A leucine on one helix of the target, a bacterial transcriptional regulator of the Cro/CI family, lay beneath the starting nanobody, with a lysine and an arginine close beside it.

Target sequence: MLDTKGGQDTAMDTISAIKTRILRLCAERNITINKLATMSALPPSSVKNILYGKSTDPKISTIKKICDGLDMTLIDFFDAPEFENLEPEIK

Starting nanobody: QLQLVESGGGLVQAGGSLRLSCTASGSTIMMGWFRQGPGKEREFVAVIIIEERFTYYVDSVKGRFTISRDNAKNTLYLQMNSLKSEDTAVYYCAAVASYEDGEYYWGKGTRVTVSS

The two are predicted to dock like this:
């Protein structure tokens, strides 16, 4: 709770965690959102719709294309602090 | 055009502390710190994702550095404790202004030198 070095203060919903993971990967690799879309063979709008939260249920295939562009696995994508404390989807 | 101005660099003994500041001229969705050591590529140090209040650090600084932001002053901070000679670098503030823009804006950098 107090001195977390990676993470957040409150629970995120699932789409916010996906958004945050994508943004962090871009930051870590010093690549832009537009560059990620190109690397993933996606239109920039597809990535930006996730980031805006307008796509509340992005296709798993879209997430996999992002992983392919970053040369990482789906396991690597989700094994991350962004996903450790999510709000329940069943409310 | 988003502008970023860093300050707070200097010369410090190993084990010492410094606090870097970066003031942004406009709104941001993400801010972070990068550094470039002598003869090295620019590397990621830390990021804050503002809406989600999510912070993340490169492994080499975890437990020693703290990224934070003062929303009222539109200012990003990096508190650097337990400094080591390997932390010697030019530190750059970076930001993304909006999801539509999607491009990085960079400050001119502030130099940190850690002597033994």
């Amino acid at each position: 709770m107090l001195d977390t070095k990676g993470g957040q203060d409150t629970a995120m919903d699932t789409i916010s965690a996906i958004k945050t993971r994508i943004l962090r990967l871009c930051a870590e690799r010093n690549i832009t959102i537009n560059k990620l879309a190109t690397m993933s063979a996606l239109p920039p709008s597809s990535v930006k719709n996730i980031l805006y939260g307008k796509s509340t249920d992005p296709k798993i295939s879209t997430i996999k294309k992002i992983c392919d562009g970053l040369d990482m696995t789906l396991i690597d994508f989700f094994d991350a602090p962004e996903f450790e404390n999510l709000e329940p989807e069943i409310k | 055009q988003l502008q970023l101005v860093e300050s707070g660099g200097g010369l410090v003994q190993a084990g010492g502390s410094l606090r870097l500041s970066c003031t942004a001229s406009g709104s941001t969705i993400m801010m972070g710190w990068f550094r470039q050591g002598p003869g090295k590529e620019r590397e990621f140090v830390a990021v804050i994702i503002i809406e989600e209040r999510f912070t993340y650090y490169v492994d080499s600084v975890k437990g020693r550095f703290t990224i934070s932001r003062d929303n009222a002053k539109n200012t990003l901070y990096l508190q650097m404790n337990s400094l080591k000679s390997e932390d010697t670098a030019v530190y750059y503030c970076a930001a993304v202004a909006s999801y539509e823009d999607g491009e990085y804006y960079w400050g001119k950098g502030t130099r940190v030198t850690v002597s033994s």

Structures and binding effects alike were computed, not measured. Numbering ran sequentially along each chain, not by an antibody scheme.

That leucine, target L23, was covered by binder M30, I49 and Y99. Nearby, binder E51 and E52 formed salt bridges with target K19, and binder Y56 hydrogen-bonded to target R24. This nanobody was the first working design.

With Y99->I, G102->R and Y104->D, engagement with the target likely faded. Isoleucine lost the tyrosine's hydrogen bond to target K19 and its packing on L23. In a different pose, the arginine bonded to target T38 and L42 and the aspartate to target T32 and N34, apparently without compensating.

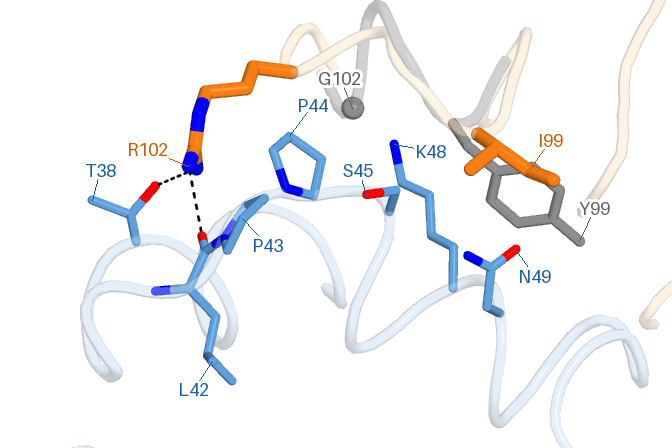
Y99->I and G102->R near target T38, L42 and K48, with the old binder laid onto the new pose (old side chains gray, new orange, target blue). The close-ups each come from a single predicted structure, whose polar contacts are dashed; the text goes by what most predictions agree on, which may be fewer bonds.

The Y104->Q variant's predicted affinity was roughly maintained. The tyrosine had bonded to the backbone of target C26, A27 and I31. Glutamine bonded to target N30 instead, while binder D101 gained a backbone bond to target N34. This seemingly even trade was not kept.

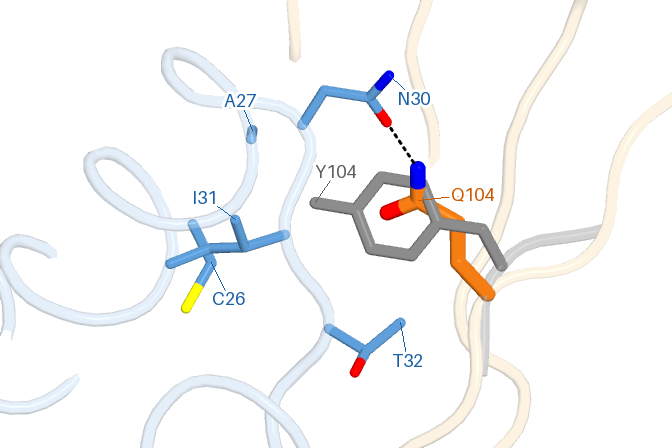
Y104->Q beside target A27, N30 and I31.

The binder with E52->Y, F54->R and Y104->F was expected to bind less avidly than the working design. Both salt bridges to target K19 disappeared, and phenylalanine lacked the hydroxyl for bonding to the target backbone. New hydrogen bonds, from the tyrosine to target S16 and the arginine to target T10, seemed insufficient repayment.

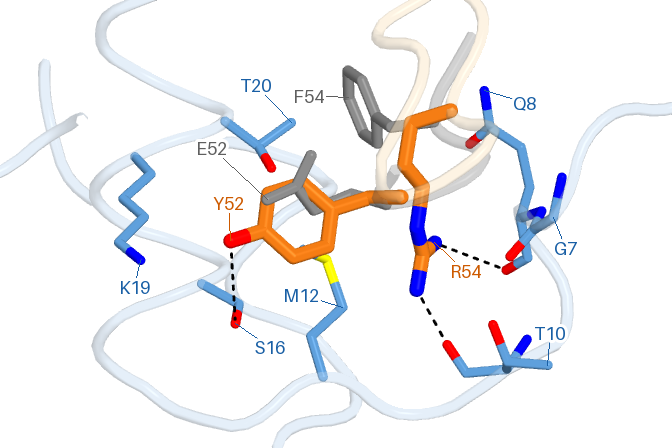
F54->R and E52->Y near target T10, S16 and K19.

As a variant of the working design, E52->N with G102->L and E103->Q was a far weaker predicted binder. The pose shifted, and leucine settled against target I33 and L51. Neither new amide held a steady contact, whereas the glutamates had engaged target K19 and N34, suggesting that useful polar anchors had been removed.

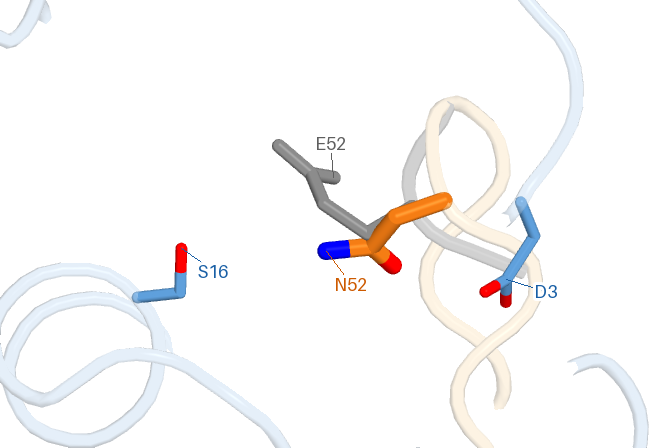
E52->N near target D3 and S16, with the old binder laid onto the new pose.

With Y56->N, E100->L and E103->L in place, the binder plausibly bound far worse, by the prediction. The original residues had hydrogen-bonded to target R24, K48 and N34, respectively. The variant could not be placed reliably, so there were no new contacts to interpret.

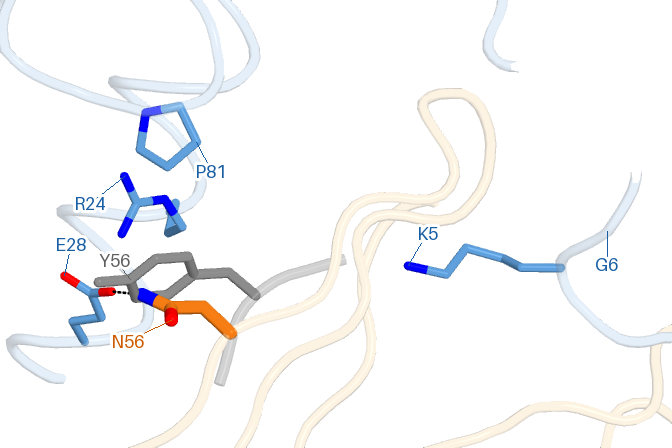
Y56->N with target R24, E28 and P81.

With F54->H, Y99->M and G102->L, modelled engagement faded sharply. Histidine lay by target A11 and M12, away from the phenylalanine's site at target T20 and R24. Methionine kept only target Y52 of the tyrosine's partners, and leucine again met target I33 and L51. In the shifted pose, binder I49 left target L23, and binder F44 and V47 left target A27, probably loosening the hydrophobic center.

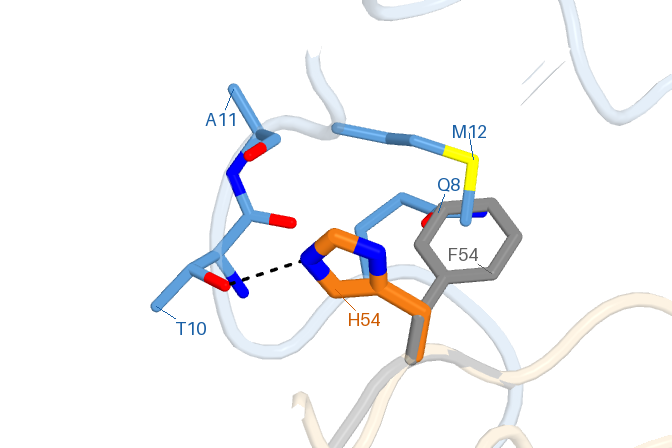
F54->H near target A11 and M12, with the old binder laid onto the new pose.

Predicted affinity increased with F54->Y, V96->T and Y104->Q, and this became the working design. Tyrosine retained most of the phenylalanine's packing and added hydrogen bonds to target R24 and E82. Threonine only grazed target I33, glutamine bonded to target N30, and the backbone of binder D101 and G102 engaged target N34. Since Y104->Q alone had been neutral, the new hydroxyl was a reasonable explanation, though not an isolated one.

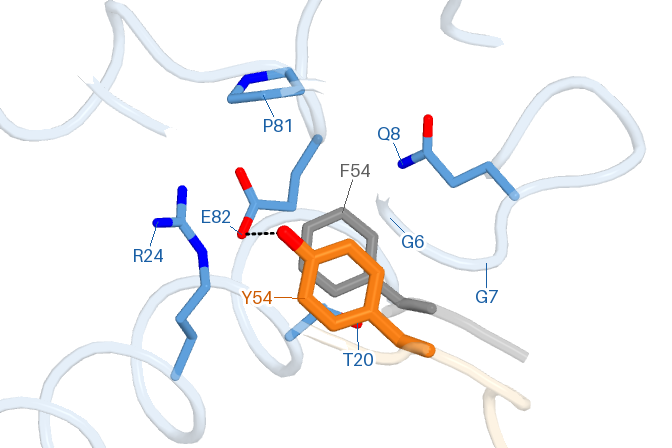
F54->Y among target T20, R24 and E82.

The binder with E52->Y, Y54->D and Y56->F was expected to bind less avidly. A salt bridge to target K19 became a hydrogen bond, and binder positions 54 and 56 lost their hydrogen bonds to target R24, E28 and E82. Packing persisted, but a bare phenyl ring probably served this charged patch less well.

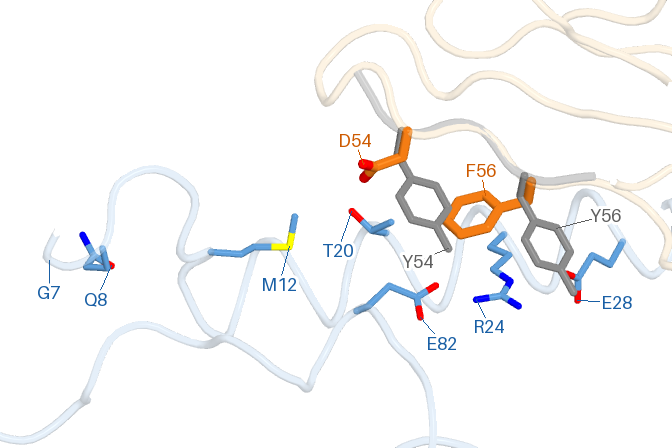
Y56->F and Y54->D near target R24, E28 and E82.

I49->V made a weaker predicted binder. Isoleucine had spanned target T20 and L23, whereas valine, one carbon smaller, reached only L23. Binder G102 also lost its bonds to target N34, suggesting that a small packing change could travel across the interface.

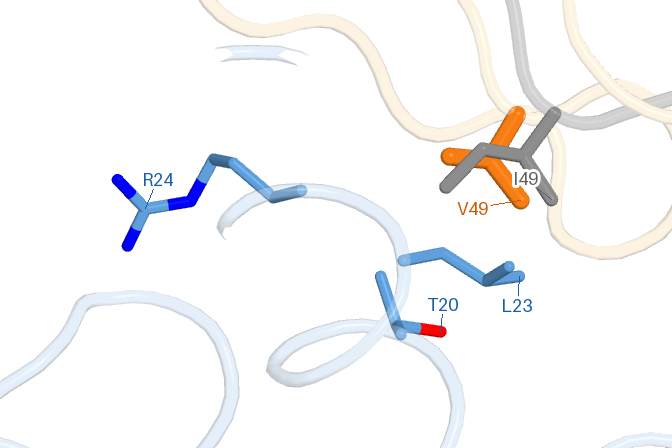
I49->V facing target T20, L23 and R24.

With I49->L, Y99->I and E103->L in place, computed binding was worse. Binder position 49 lost target T20, position 99 lost its bond to target K19, and position 103 exchanged its bond to target N34 for packing on A27. The pose shifted, and any of these losses could have contributed.

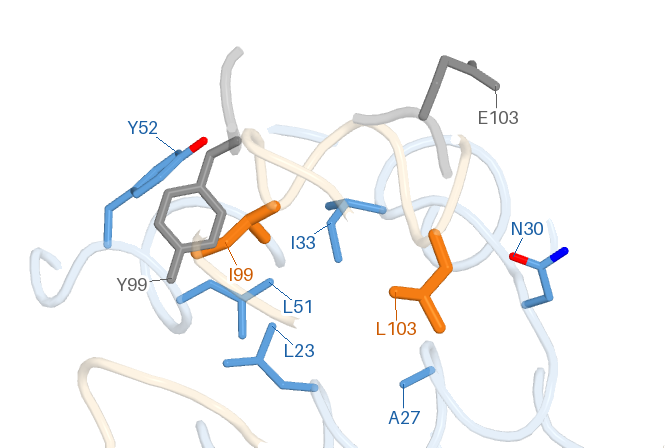
Y99->I and E103->L near target L23, A27 and Y52, with the old binder laid onto the new pose.

The A97->P variant's engagement likely intensified, and it became the working design. Neither residue touched the target steadily, so contacts did not explain the predicted gain. Proline restricts the backbone and may have steadied the binder's loop.

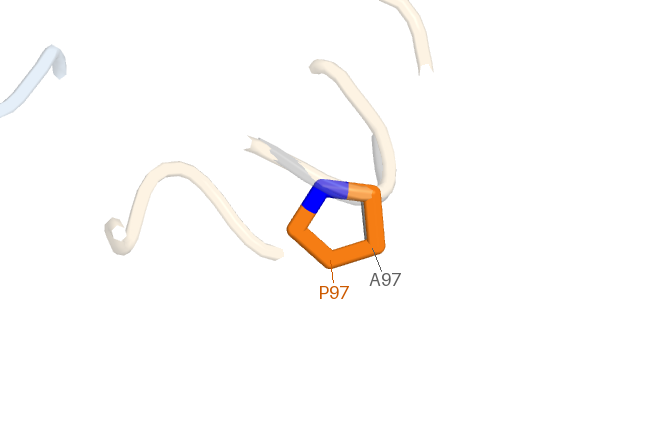
A97->P, with no target residue close enough to be drawn.

The I49->N variant's predicted affinity decreased steeply, and no dependable pose emerged. Isoleucine had rested on target T20 and L23. An amide is costly to bury without hydrogen-bond partners, which probably made asparagine a poor match for that surface.

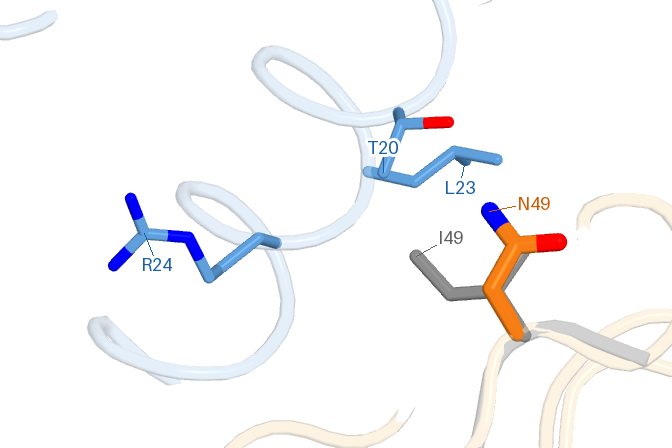
I49->N laid onto the earlier design's pose, beside target T20, L23 and R24.

The binder with E103->L was expected to bind far less avidly. Glutamate had hydrogen-bonded to target N34, while leucine lay against target A27 in a shifted pose that took binder M30 off target L23. Made alone, this mutation pointed to a need for a polar partner opposite target N34.

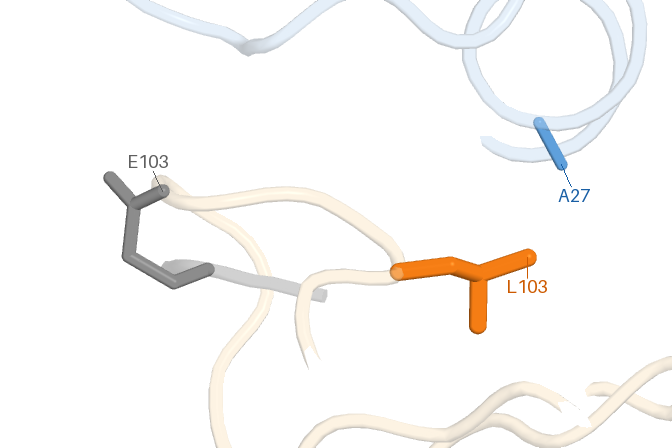
E103->L near target A27, with the old binder laid onto the new pose.

Y54->R with S98->D made a far stronger predicted binder, which became the working design. Arginine gave up the tyrosine's bonds to target R24 and E82, bonding instead to the backbone of target G7 and T10 and lying along Q8, M12 and T20. Its long side chain, tipped with hydrogen-bond donors, seemed suited to a loop's exposed carbonyls. Aspartate merely brushed target Y52, where serine had made no steady contact, but the pose shifted and brought binder I29 onto target L23 and Y52. Neither mutation could take sole credit, and arginine at 54 had earlier appeared in a losing combination.

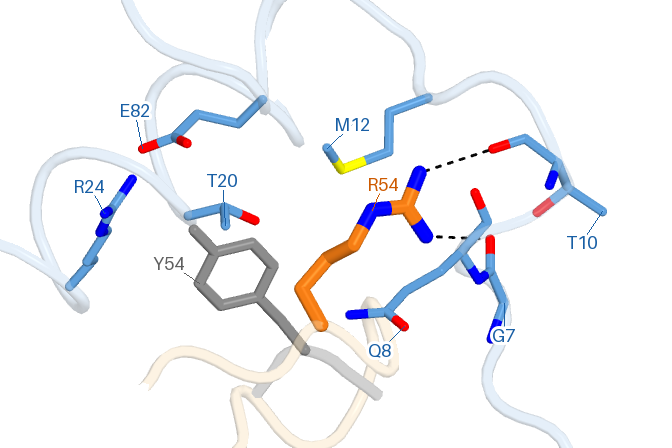
Y54->R among target G7, Q8, T10 and M12.

With I49->M in place, the binder was predicted to bind worse. Methionine kept target T20 and L23 and even reached R24, but binder V47 lost target A27 and binder R54 lost target T20. The longer chain may have displaced its neighbors.

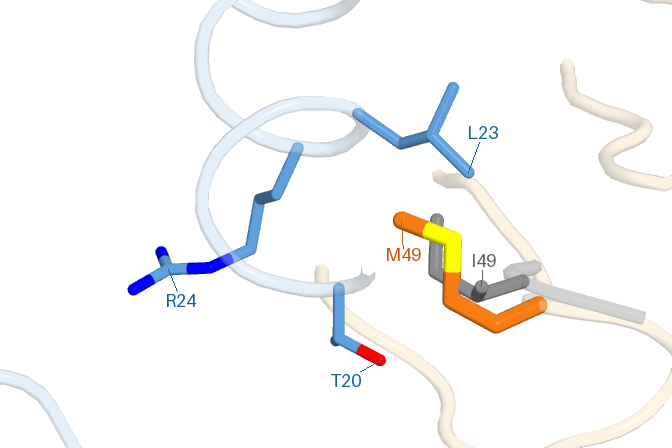
I49->M facing target T20, L23 and R24.

With R53->S, E100->W and G102->I, modelled engagement faded greatly. Serine reduced a salt bridge with target D3 to a hydrogen bond, and tryptophan forfeited the bridge to target K54. Isoleucine replaced glycine's backbone bonds to target I33 and N34 with packing. Binder E52 also lost target K19, so added bulk seemed a poor substitute for paired charges.

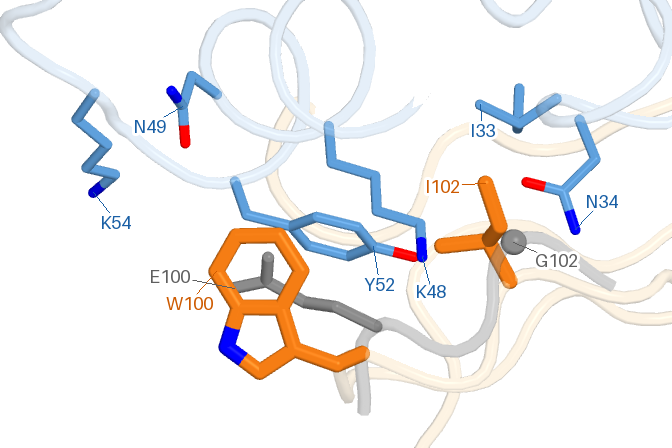
G102->I and E100->W near target I33, N34, K48 and K54.

The Y99->V variant's computed affinity was about maintained, and the working design stayed unchanged. In the current pose, the tyrosine offered only a backbone bond to target Y52, which valine scarcely touched. The ring, once packed against target K19 and L23, had apparently become dispensable.

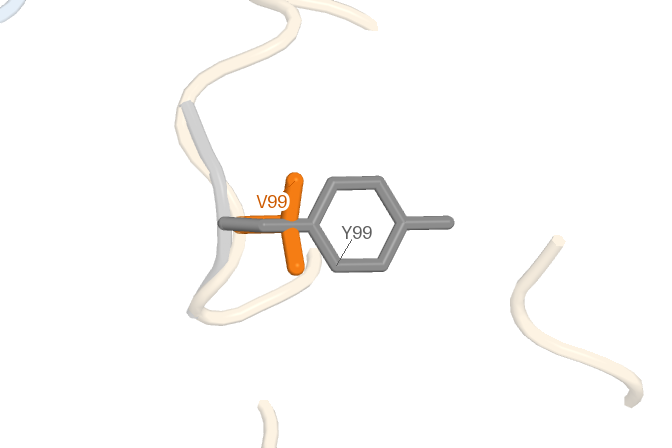
Y99->V, with no target residue near enough to be drawn.

The binder with R54->Y, G102->M and E103->L was expected to bind far less avidly. Tyrosine bonded to target E82 in place of the G7 and T10 backbone, while methionine and leucine traded bonds to target N34 for packing. The pose shifted, and binder I29 and M30 left target L23, probably compounding the loss.

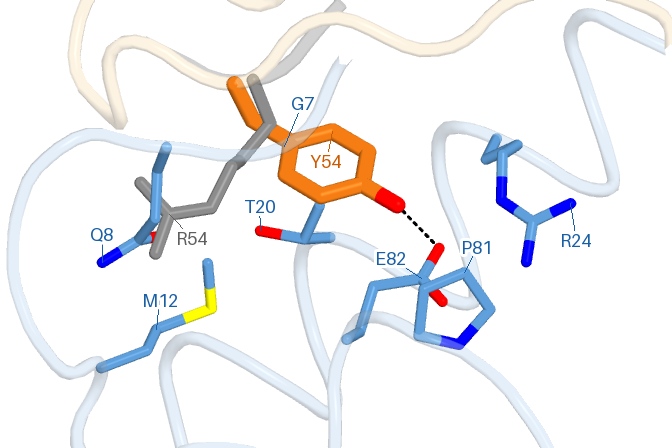
R54->Y near target G7, T20 and E82.

The best design overall carried F54->R, V96->T, A97->P, S98->D and Y104->Q. It was predicted to bind far better than the start, with a confidently modelled interface.

Final nanobody: QLQLVESGGGLVQAGGSLRLSCTASGSTIMMGWFRQGPGKEREFVAVIIIEERRTYYVDSVKGRFTISRDNAKNTLYLQMNSLKSEDTAVYYCAATPDYEDGEQYWGKGTRVTVSS

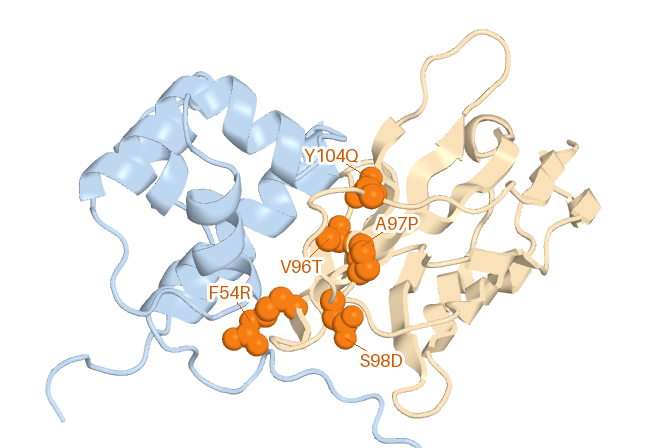
The whole final complex, with the target pale blue, the binder pale orange and side chains that differ from the start as orange spheres.

The predictions favored a hydrophobic center, with binder I29, M30 and I49 on target L23 and binder F34, F44 and V47 on target A27. Position 49 was exacting: isoleucine outperformed valine, methionine and especially asparagine.

Around that center they favored complementary charges, with binder E51 and E52 at target K19, binder R53 at target D3, and binder E100 at target K54. Binder R54, introduced alongside D98, held the target's loop at G7 and T10, and proline was preferred at binder position 97. Target N34 was best served by binder E103 and the backbone of binder G102.

Binder position 104 tolerated glutamine, and position 99 tolerated valine in the final pose. The predictions argued against leucine at 103 and, on the evidence of combined mutations only, against bulky residues at 102 or stripping charges from the rim.